The target is the regulatory protein RecX, from the DPANN group.

Target sequence: MKPKSLLEIADFYRKLGYRGTRLREAIQQDEDYQDILKKRAIELKNKFKITPDEKKRYVLSLDDDYEILAKCKQLEKMNLTKEDTEFIEFIKTQLEFDYRKGMIDRVNQLLKKYGK

Our starting minibinder: SLEKRIEKAKEKVIKYTLFLAKDDPDLPKNGTFSFTYEDGILYAKLTSPSGEVLMGPMPLKIVDDN

A model of the two together, with the target as the first chain:
């Protein structure tokens, strides 16, 4: 049997109408998701040096949550414009809460702007 | 003042919301921003003319001046 991806599992719940907190609760109970996330979180934690304090501070229960944080940290090491720096700070503030719409796309766009 | 910080935060959230949504083909241009403030956090949302929430709520912490 082909292994499920984090995206495929999350999309299953999204197609059933799960959003926000309901989505995170459903994902938290999904054994396949949690097994894959656990392995991926170790990889991302090592690669991007995500600290225990950051994991405690931010809502990091979906794959995209870890990716957004890691890419924000990567961008912060670059020589950003003042406007882009302020936007990254805004994104990090939102990571303390549940809203995520558009964030991964914009963070990826910024990485491309600064030599991805 | 707190009032000035809230108004600056509203402008910032509007700017960032439009940037987040600039490639969203379903975002109607007639959306209306609304804001609520509670316990140091400004919540923003974008609502369609029919009352549908298009984006949000988007929290933003109001940073104190020191």
């Amino acid at each position: 049997m082909k292994p499920k991806s984090l995206l495929e599992i999350a999309d299953f719940y999204r197609k059933l109408g799960y959003r926000g907190t309901r989505l995170r609760e459903a994902i938290q109970q999904d054994e396949d998701y949690q097994d894959i996330l656990k392995k991926r979180a170790i990889e991302l934690k090592n690669k991007f040096k995500i600290t225990p304090d950051e994991k405690k501070r931010y809502v990091l229960s979906l794959d995209d949550d870890y990716e957004i944080l890691a890419k924000c940290k990567q961008l912060e090491k670059m020589n950003l414009t003042k406007e882009d720096t302020e936007f990254i700070e805004f994104i990090k503030t939102q990571l303390e809460f549940d809203y995520r719409k558009g964030m991964i796309d914009r963070v990826n766009q910024l990485l491309k702007k600064y030599g991805k | 003042s707190l009032e000035k910080r809230i108004e600056k935060a509203k402008e910032k959230v509007i700017k960032y919301t439009l940037f987040l949504a600039k490639d969203d083909p379903d975002l109607p241009k007639n959306g209306t921003f609304s804001f609520t403030y509670e316990d140091g956090i400004l919540y923003a949302k974008l609502t369609s003319p029919s009352g549908e929430v298009l984006m949000g709520p988007m929290p933003l912490k109001i940073v104190d001046d020191n």

Every structure and outcome here comes from a computer prediction, and nobody has measured binding.

## Mutant 1: Y16→F, L54→M, M55→E

We begin with three edits. The binder's Y16, in helix 1, rests against target E86, F87 and F90. In a binder loop, L54 makes a backbone hydrogen bond to target K101, while M55 only grazes target Y99 and K101.

Computed binding stays about level, so we keep the starting design as the parent sequence. F16 holds the same contacts, and E55 gains a hydrogen bond to target Y99 and a salt bridge to K101, but M54 lets go. Gains and losses may be cancelling.

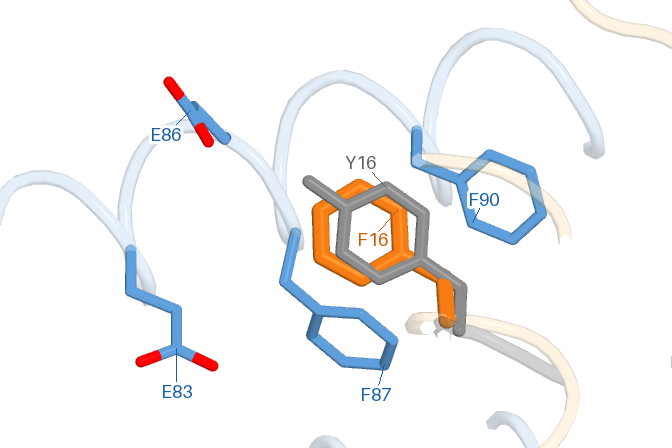
Y16→F beside target E83, E86, F87 and F90, with the old side chain gray, the new one orange and target residues blue. Throughout, dashed lines are the polar contacts of just the one model drawn; the text counts only contacts that most of the models share.

## Mutant 2: K15→R, M55→V, K61→G

Now take M55 again, along with two binder lysines. K15 forms a salt bridge with target E83. K61, in strand 3, pairs with target E96 and lies against F97.

This mutant is predicted to weaken binding severely. The binder can no longer be placed reliably, so we have no new contacts to read. Perhaps a flexible glycine loosens the strand, but we cannot separate the three edits.

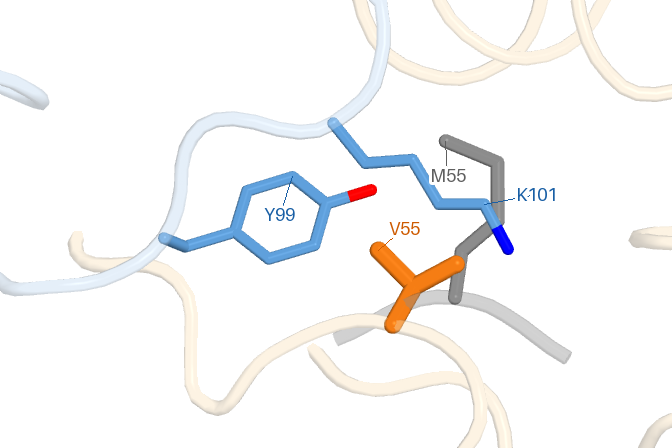
M55→V near target Y99 and K101.

## Mutant 3: L20→E, L54→Q, M58→F

The binder's L20, in helix 1, nestles among target F87, M103 and R106. L54 has its backbone bond to target K101, and M58, in strand 3, leans on target Y99.

Computed binding goes down sharply, again without a trustworthy arrangement of the two proteins. Putting a charged glutamate into the largely greasy surroundings of L20 is a plausible cause, though the other edits may contribute.

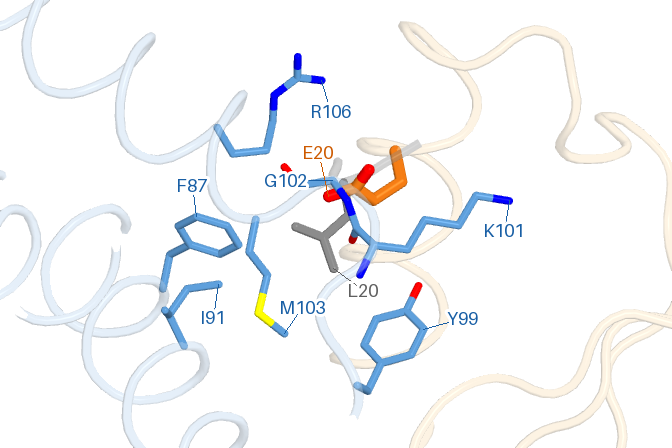
L20→E laid onto the parent sequence's pose, among target residues including F87, M103 and R106.

## Mutant 4: Y16→F, F19→L, K61→S

Here we revisit binder Y16, on target E86, F87 and F90, and binder K61, on target E96 and F97. The third site, F19 in helix 1, touches target F87 and R106, with a backbone hydrogen bond to the latter.

Predicted binding hardly moves, and the parent sequence stays. F16 keeps its neighbours, L19 retains only target F87, and S61 has no lasting partner. So neither the ring at 19 nor the salt bridge at 61 seems indispensable, at least in this combination.

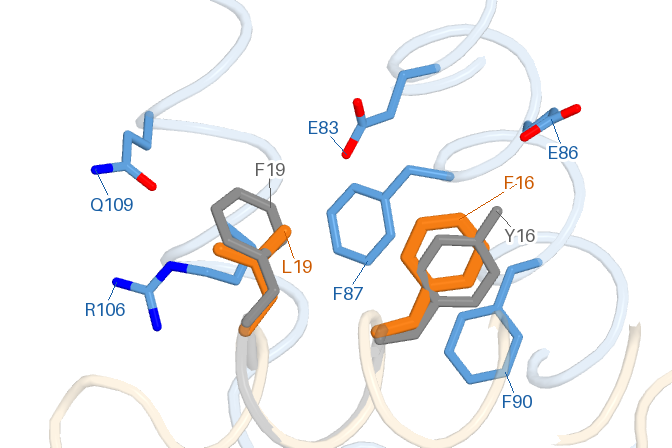
Y16→F and F19→L with target residues including E86, F87, F90 and R106.

## Mutant 5: Y16→F

What about Y16→F alone? We remove just a hydroxyl from the ring facing target E86, F87 and F90.

The edit is predicted to strengthen binding, and it enters the parent sequence. F16 touches the same three residues, and binder F19 now reaches target Q109. A plain ring probably suits the two target phenylalanines better, since a hydroxyl is costly to shield from water. Looking back, the companion edits in mutants 1 and 4 apparently offset this benefit.

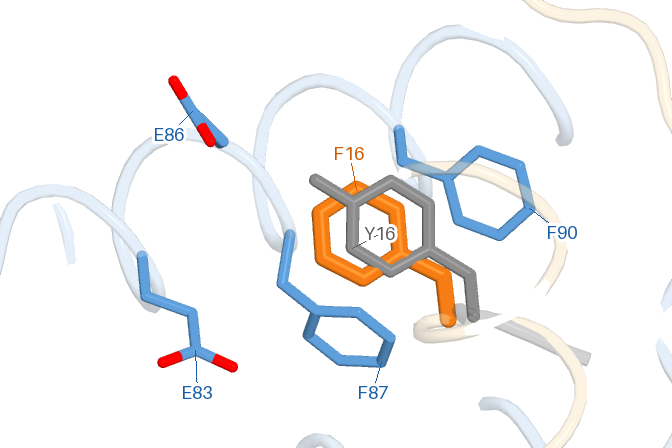
Y16→F against target E83, E86, F87 and F90.

## Mutant 6: G56→I

Next, a binder loop glycine, which only skims target Y99, receives a bulky, branched side chain.

Computed binding goes down a long way. I56 reaches target F90, but the whole binder shifts: its V13 comes off F90, and its M58 comes off target Y99. The loop may need glycine's small size or backbone freedom to seat its neighbours.

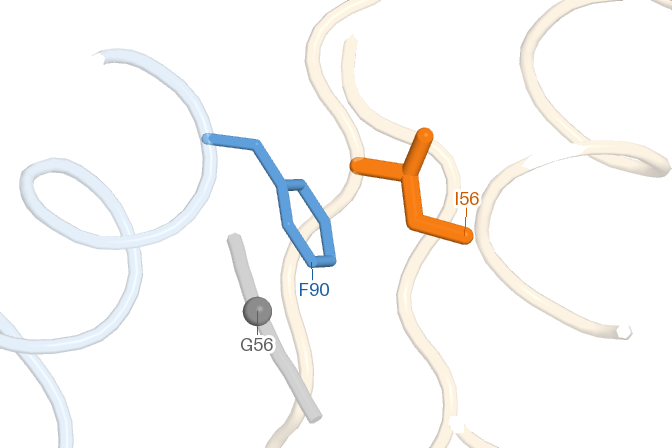
G56→I and target F90, with the old binder laid onto the new pose.

## Mutant 7: F16→M, D23→Y, L60→F

Binder F16 sits on target E86, F87 and F90, and binder L60, in strand 3, also meets F90. The binder's loop residue D23 pairs with target R106 while lying near the like-charged D105.

Together these edits are predicted to weaken binding. M16 and F60 keep their partners. Y23 lies along target R106 and hydrogen-bonds to Q109, but its salt bridge is gone, as is the one from binder K15 to target E83. Lost charge pairing could explain this, as could a poorer fit around F90.

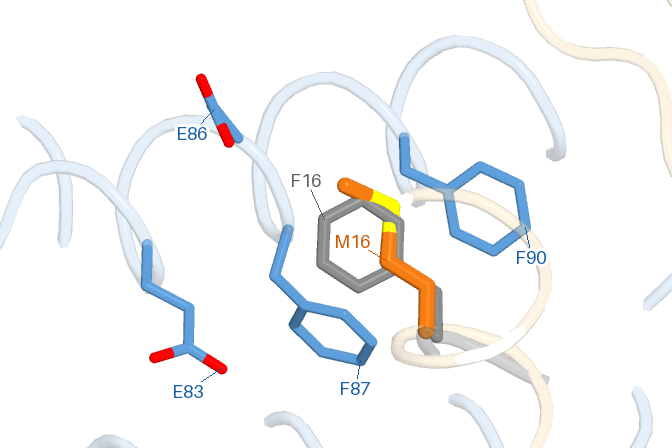
F16→M beside target E83, E86, F87 and F90.

## Mutant 8: L20→S

Let's return to binder L20, now touching target F87, F90, M103 and R106, and make it small and polar.

The predicted result is much weaker binding. S20 hydrogen-bonds to the backbone of target K101 and makes a backbone bond to R106, but the leucine's packing disappears. With only one edit, we can reasonably infer that filling this hydrophobic patch matters more than adding polar bonds.

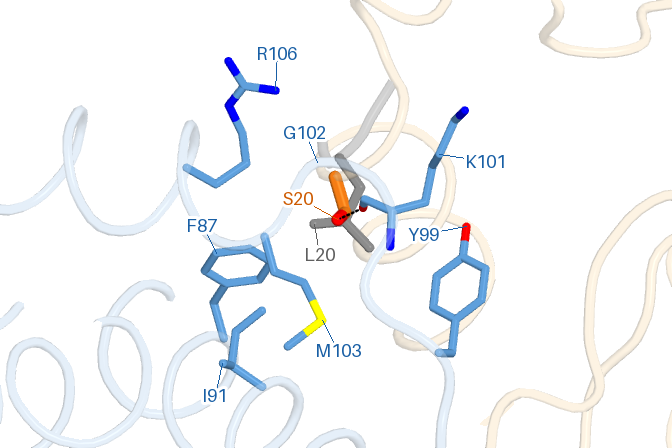
L20→S among target residues including F87, K101, M103 and R106.

## Mutant 9: M58→L

In the binder's strand 3, M58 lies against two target rings, F90 and Y99. We exchange it for another hydrophobic residue.

Computed binding goes up, and we carry L58 forward. It touches the same two rings, while over in helix 1, binder K12 gains a salt bridge to target E86. Leucine is less flexible than methionine and may settle more neatly against the rings.

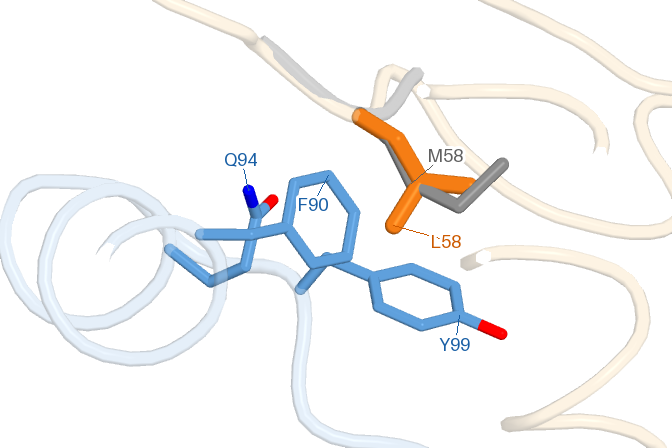
M58→L with target F90, Q94 and Y99.

## Mutant 10: F19→R, K22→Q, E38→K

Binder F19 contacts target F87, R106 and Q109. Binder K22, in the following loop, just brushes those last two, and E38, in strand 1, has no regular target partner.

This trio is predicted to strengthen binding, and all three edits join the parent sequence. R19 still rests on target F87 and adds a salt bridge to D84. Q22 settles against target R106, and K38 stays out of contact. Arginine plausibly helps by offering both a greasy stem and a charged tip, but no mutant isolates it.

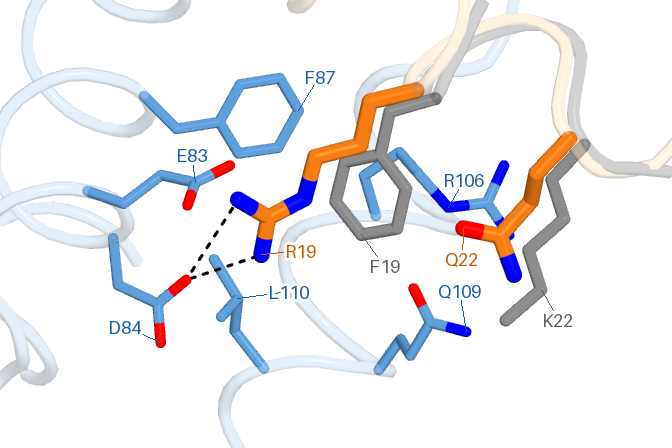
F19→R and K22→Q with target residues including D84, F87, R106 and Q109.

## Mutant 11: V13→I, Q22→L, L60→T

Two of these binder residues, V13 in helix 1 and L60 in strand 3, press on target F90. The third, Q22, lies against target R106.

Here computed binding goes down steeply. I13 stays on F90, but L22 only grazes target R106 and Q109, and T60 leaves F90 for a faint touch on target T93. A small polar residue at 60 may cover the ring poorly, though the edit at 22 could share the blame.

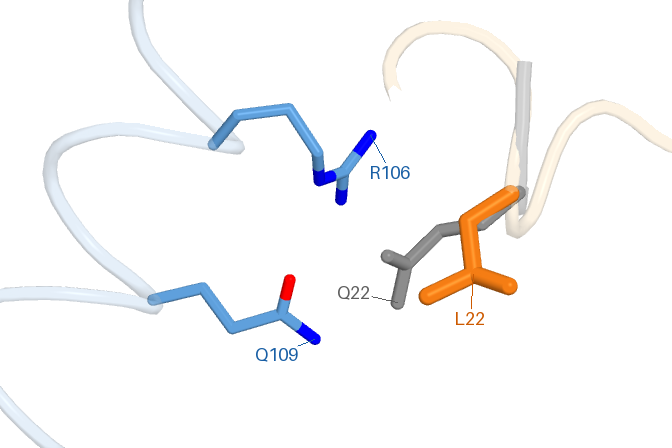
Q22→L near target R106 and Q109.

## Mutant 12: G56→I

This edit comes round again, now with L58 and R19 in the parent sequence. Binder G56 still makes only glancing contact with target Y99.

Once more it is predicted to weaken binding greatly. I56 lands on target F90 and the binder shifts, pulling its V13 off F90 and its L58 off both F90 and Y99. The new contact seems to come at the expense of better ones.

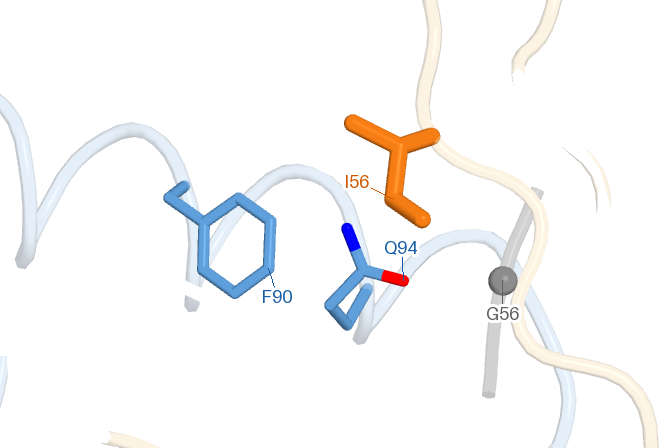
G56→I with target F90 and Q94, the old binder laid onto the new pose.

## Mutant 13: K29→E, Y43→F, I62→L

Binder K29, in helix 2, and I62, in a loop, have no stable contact with the target. Y43, in strand 2, lightly touches target F97.

We see essentially no change in computed binding, so none is kept. F43 and binder I41 now lie against target F97, while E29 and L62 remain unengaged. That extra packing appears to add little.

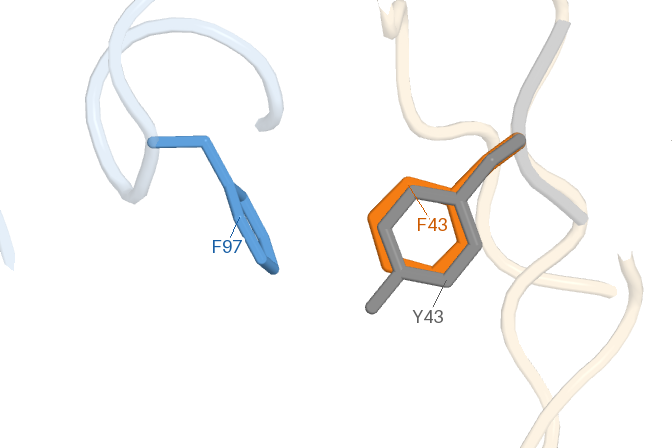
Y43→F beside target F97.

## Mutant 14: Y43→F

Now we isolate the edit at binder Y43, the tyrosine at the fringe of target F97.

Predicted binding holds steady, and the parent sequence stands. Again binder F43 and I41 close in on F97. The contacts don't explain why this brings no gain.

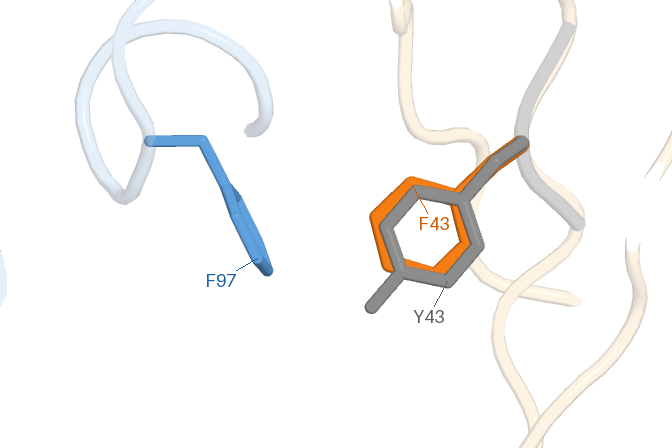
The single edit Y43→F with target F97.

## Mutant 15: V13→I

Binder V13 rests on target F90, and isoleucine lengthens it by one carbon.

The edit leaves computed binding about where it is, and we keep valine. I13 meets the same ring, so either side chain seems to fit. This points the loss in mutant 11 toward Q22→L, L60→T or the combination.

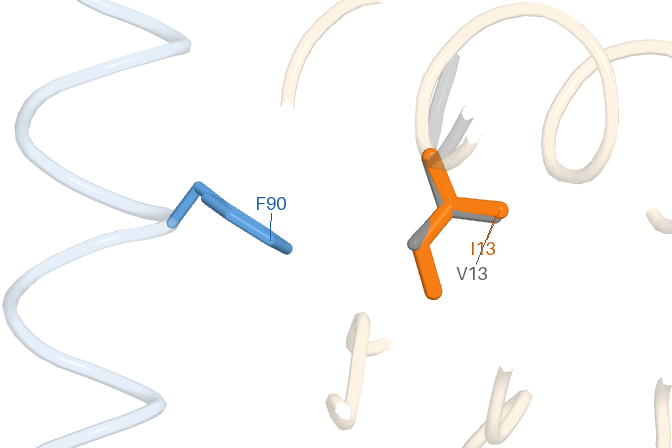
V13→I against target F90.

## Mutant 16: P28→I

Over in the binder's helix 2, we replace a proline that has no persistent target contact.

There is no appreciable effect on predicted binding, and the edit is dropped. I28 finds no partner either, presumably because it is too far from the interface.

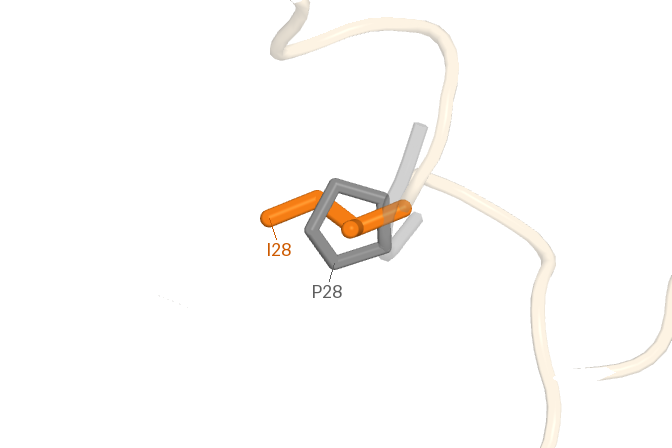
P28→I, with no target residue near enough to draw.

## Mutant 17: V13→I, Q22→A, Y43→F

Binder V13 touches target F90, binder Q22 lies on target R106, and binder Y43 skims target F97. We edit all three.

Computed binding comes out much the same, so the parent sequence is unchanged. I13 stays on F90, F43 meets F97, and A22 almost loses R106. Since the other two edits are neutral alone, glutamine's contact looks dispensable. That makes L60→T the likelier culprit in mutant 11, although leucine at 22 is never tested alone.

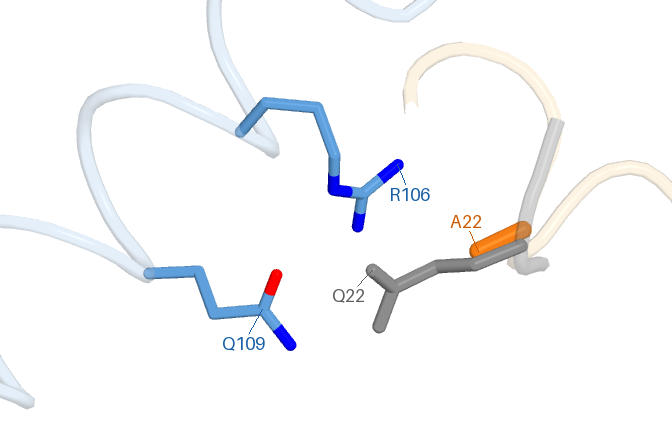
Q22→A near target R106 and Q109.

## What RecX asks of a binder

Our best design carries Y16→F, F19→R, K22→Q, E38→K and M58→L. Its interface is modelled with confidence, and it is predicted to bind far more strongly than the starting design.

Its sequence: SLEKRIEKAKEKVIKFTLRLAQDDPDLPKNGTFSFTYKDGILYAKLTSPSGEVLMGPLPLKIVDDN

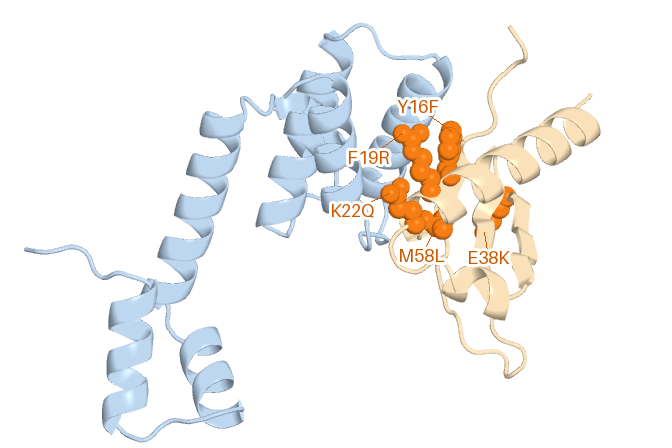
The whole final complex, with the target pale blue, the binder pale orange and the side chains that differ from the start as orange spheres.

So what should you take away? The predictions favor hydrophobic cover for target F87, F90, Y99 and M103. On the binder, that means phenylalanine at 16, valine or isoleucine at 13, and leucines at 20, 58 and probably 60. Binder P59 adds packing on target T93, Q94 and F97, and a backbone hydrogen bond to Q94.

Around that core, the favored design pairs charges: binder K12 with target E86, R19 with target D84, D23 with target R106, and K61 with target E96. None of these pairs is tested alone, and the last may be expendable. Binder positions 28, 29, 43 and 62 appear tolerant of the edits we have seen.

The predictions argue against a polar residue at binder position 20, against isoleucine in place of G56 and, less certainly, against threonine at 60. They favor keeping the hydrophobic core seated over gaining a new contact that disturbs it.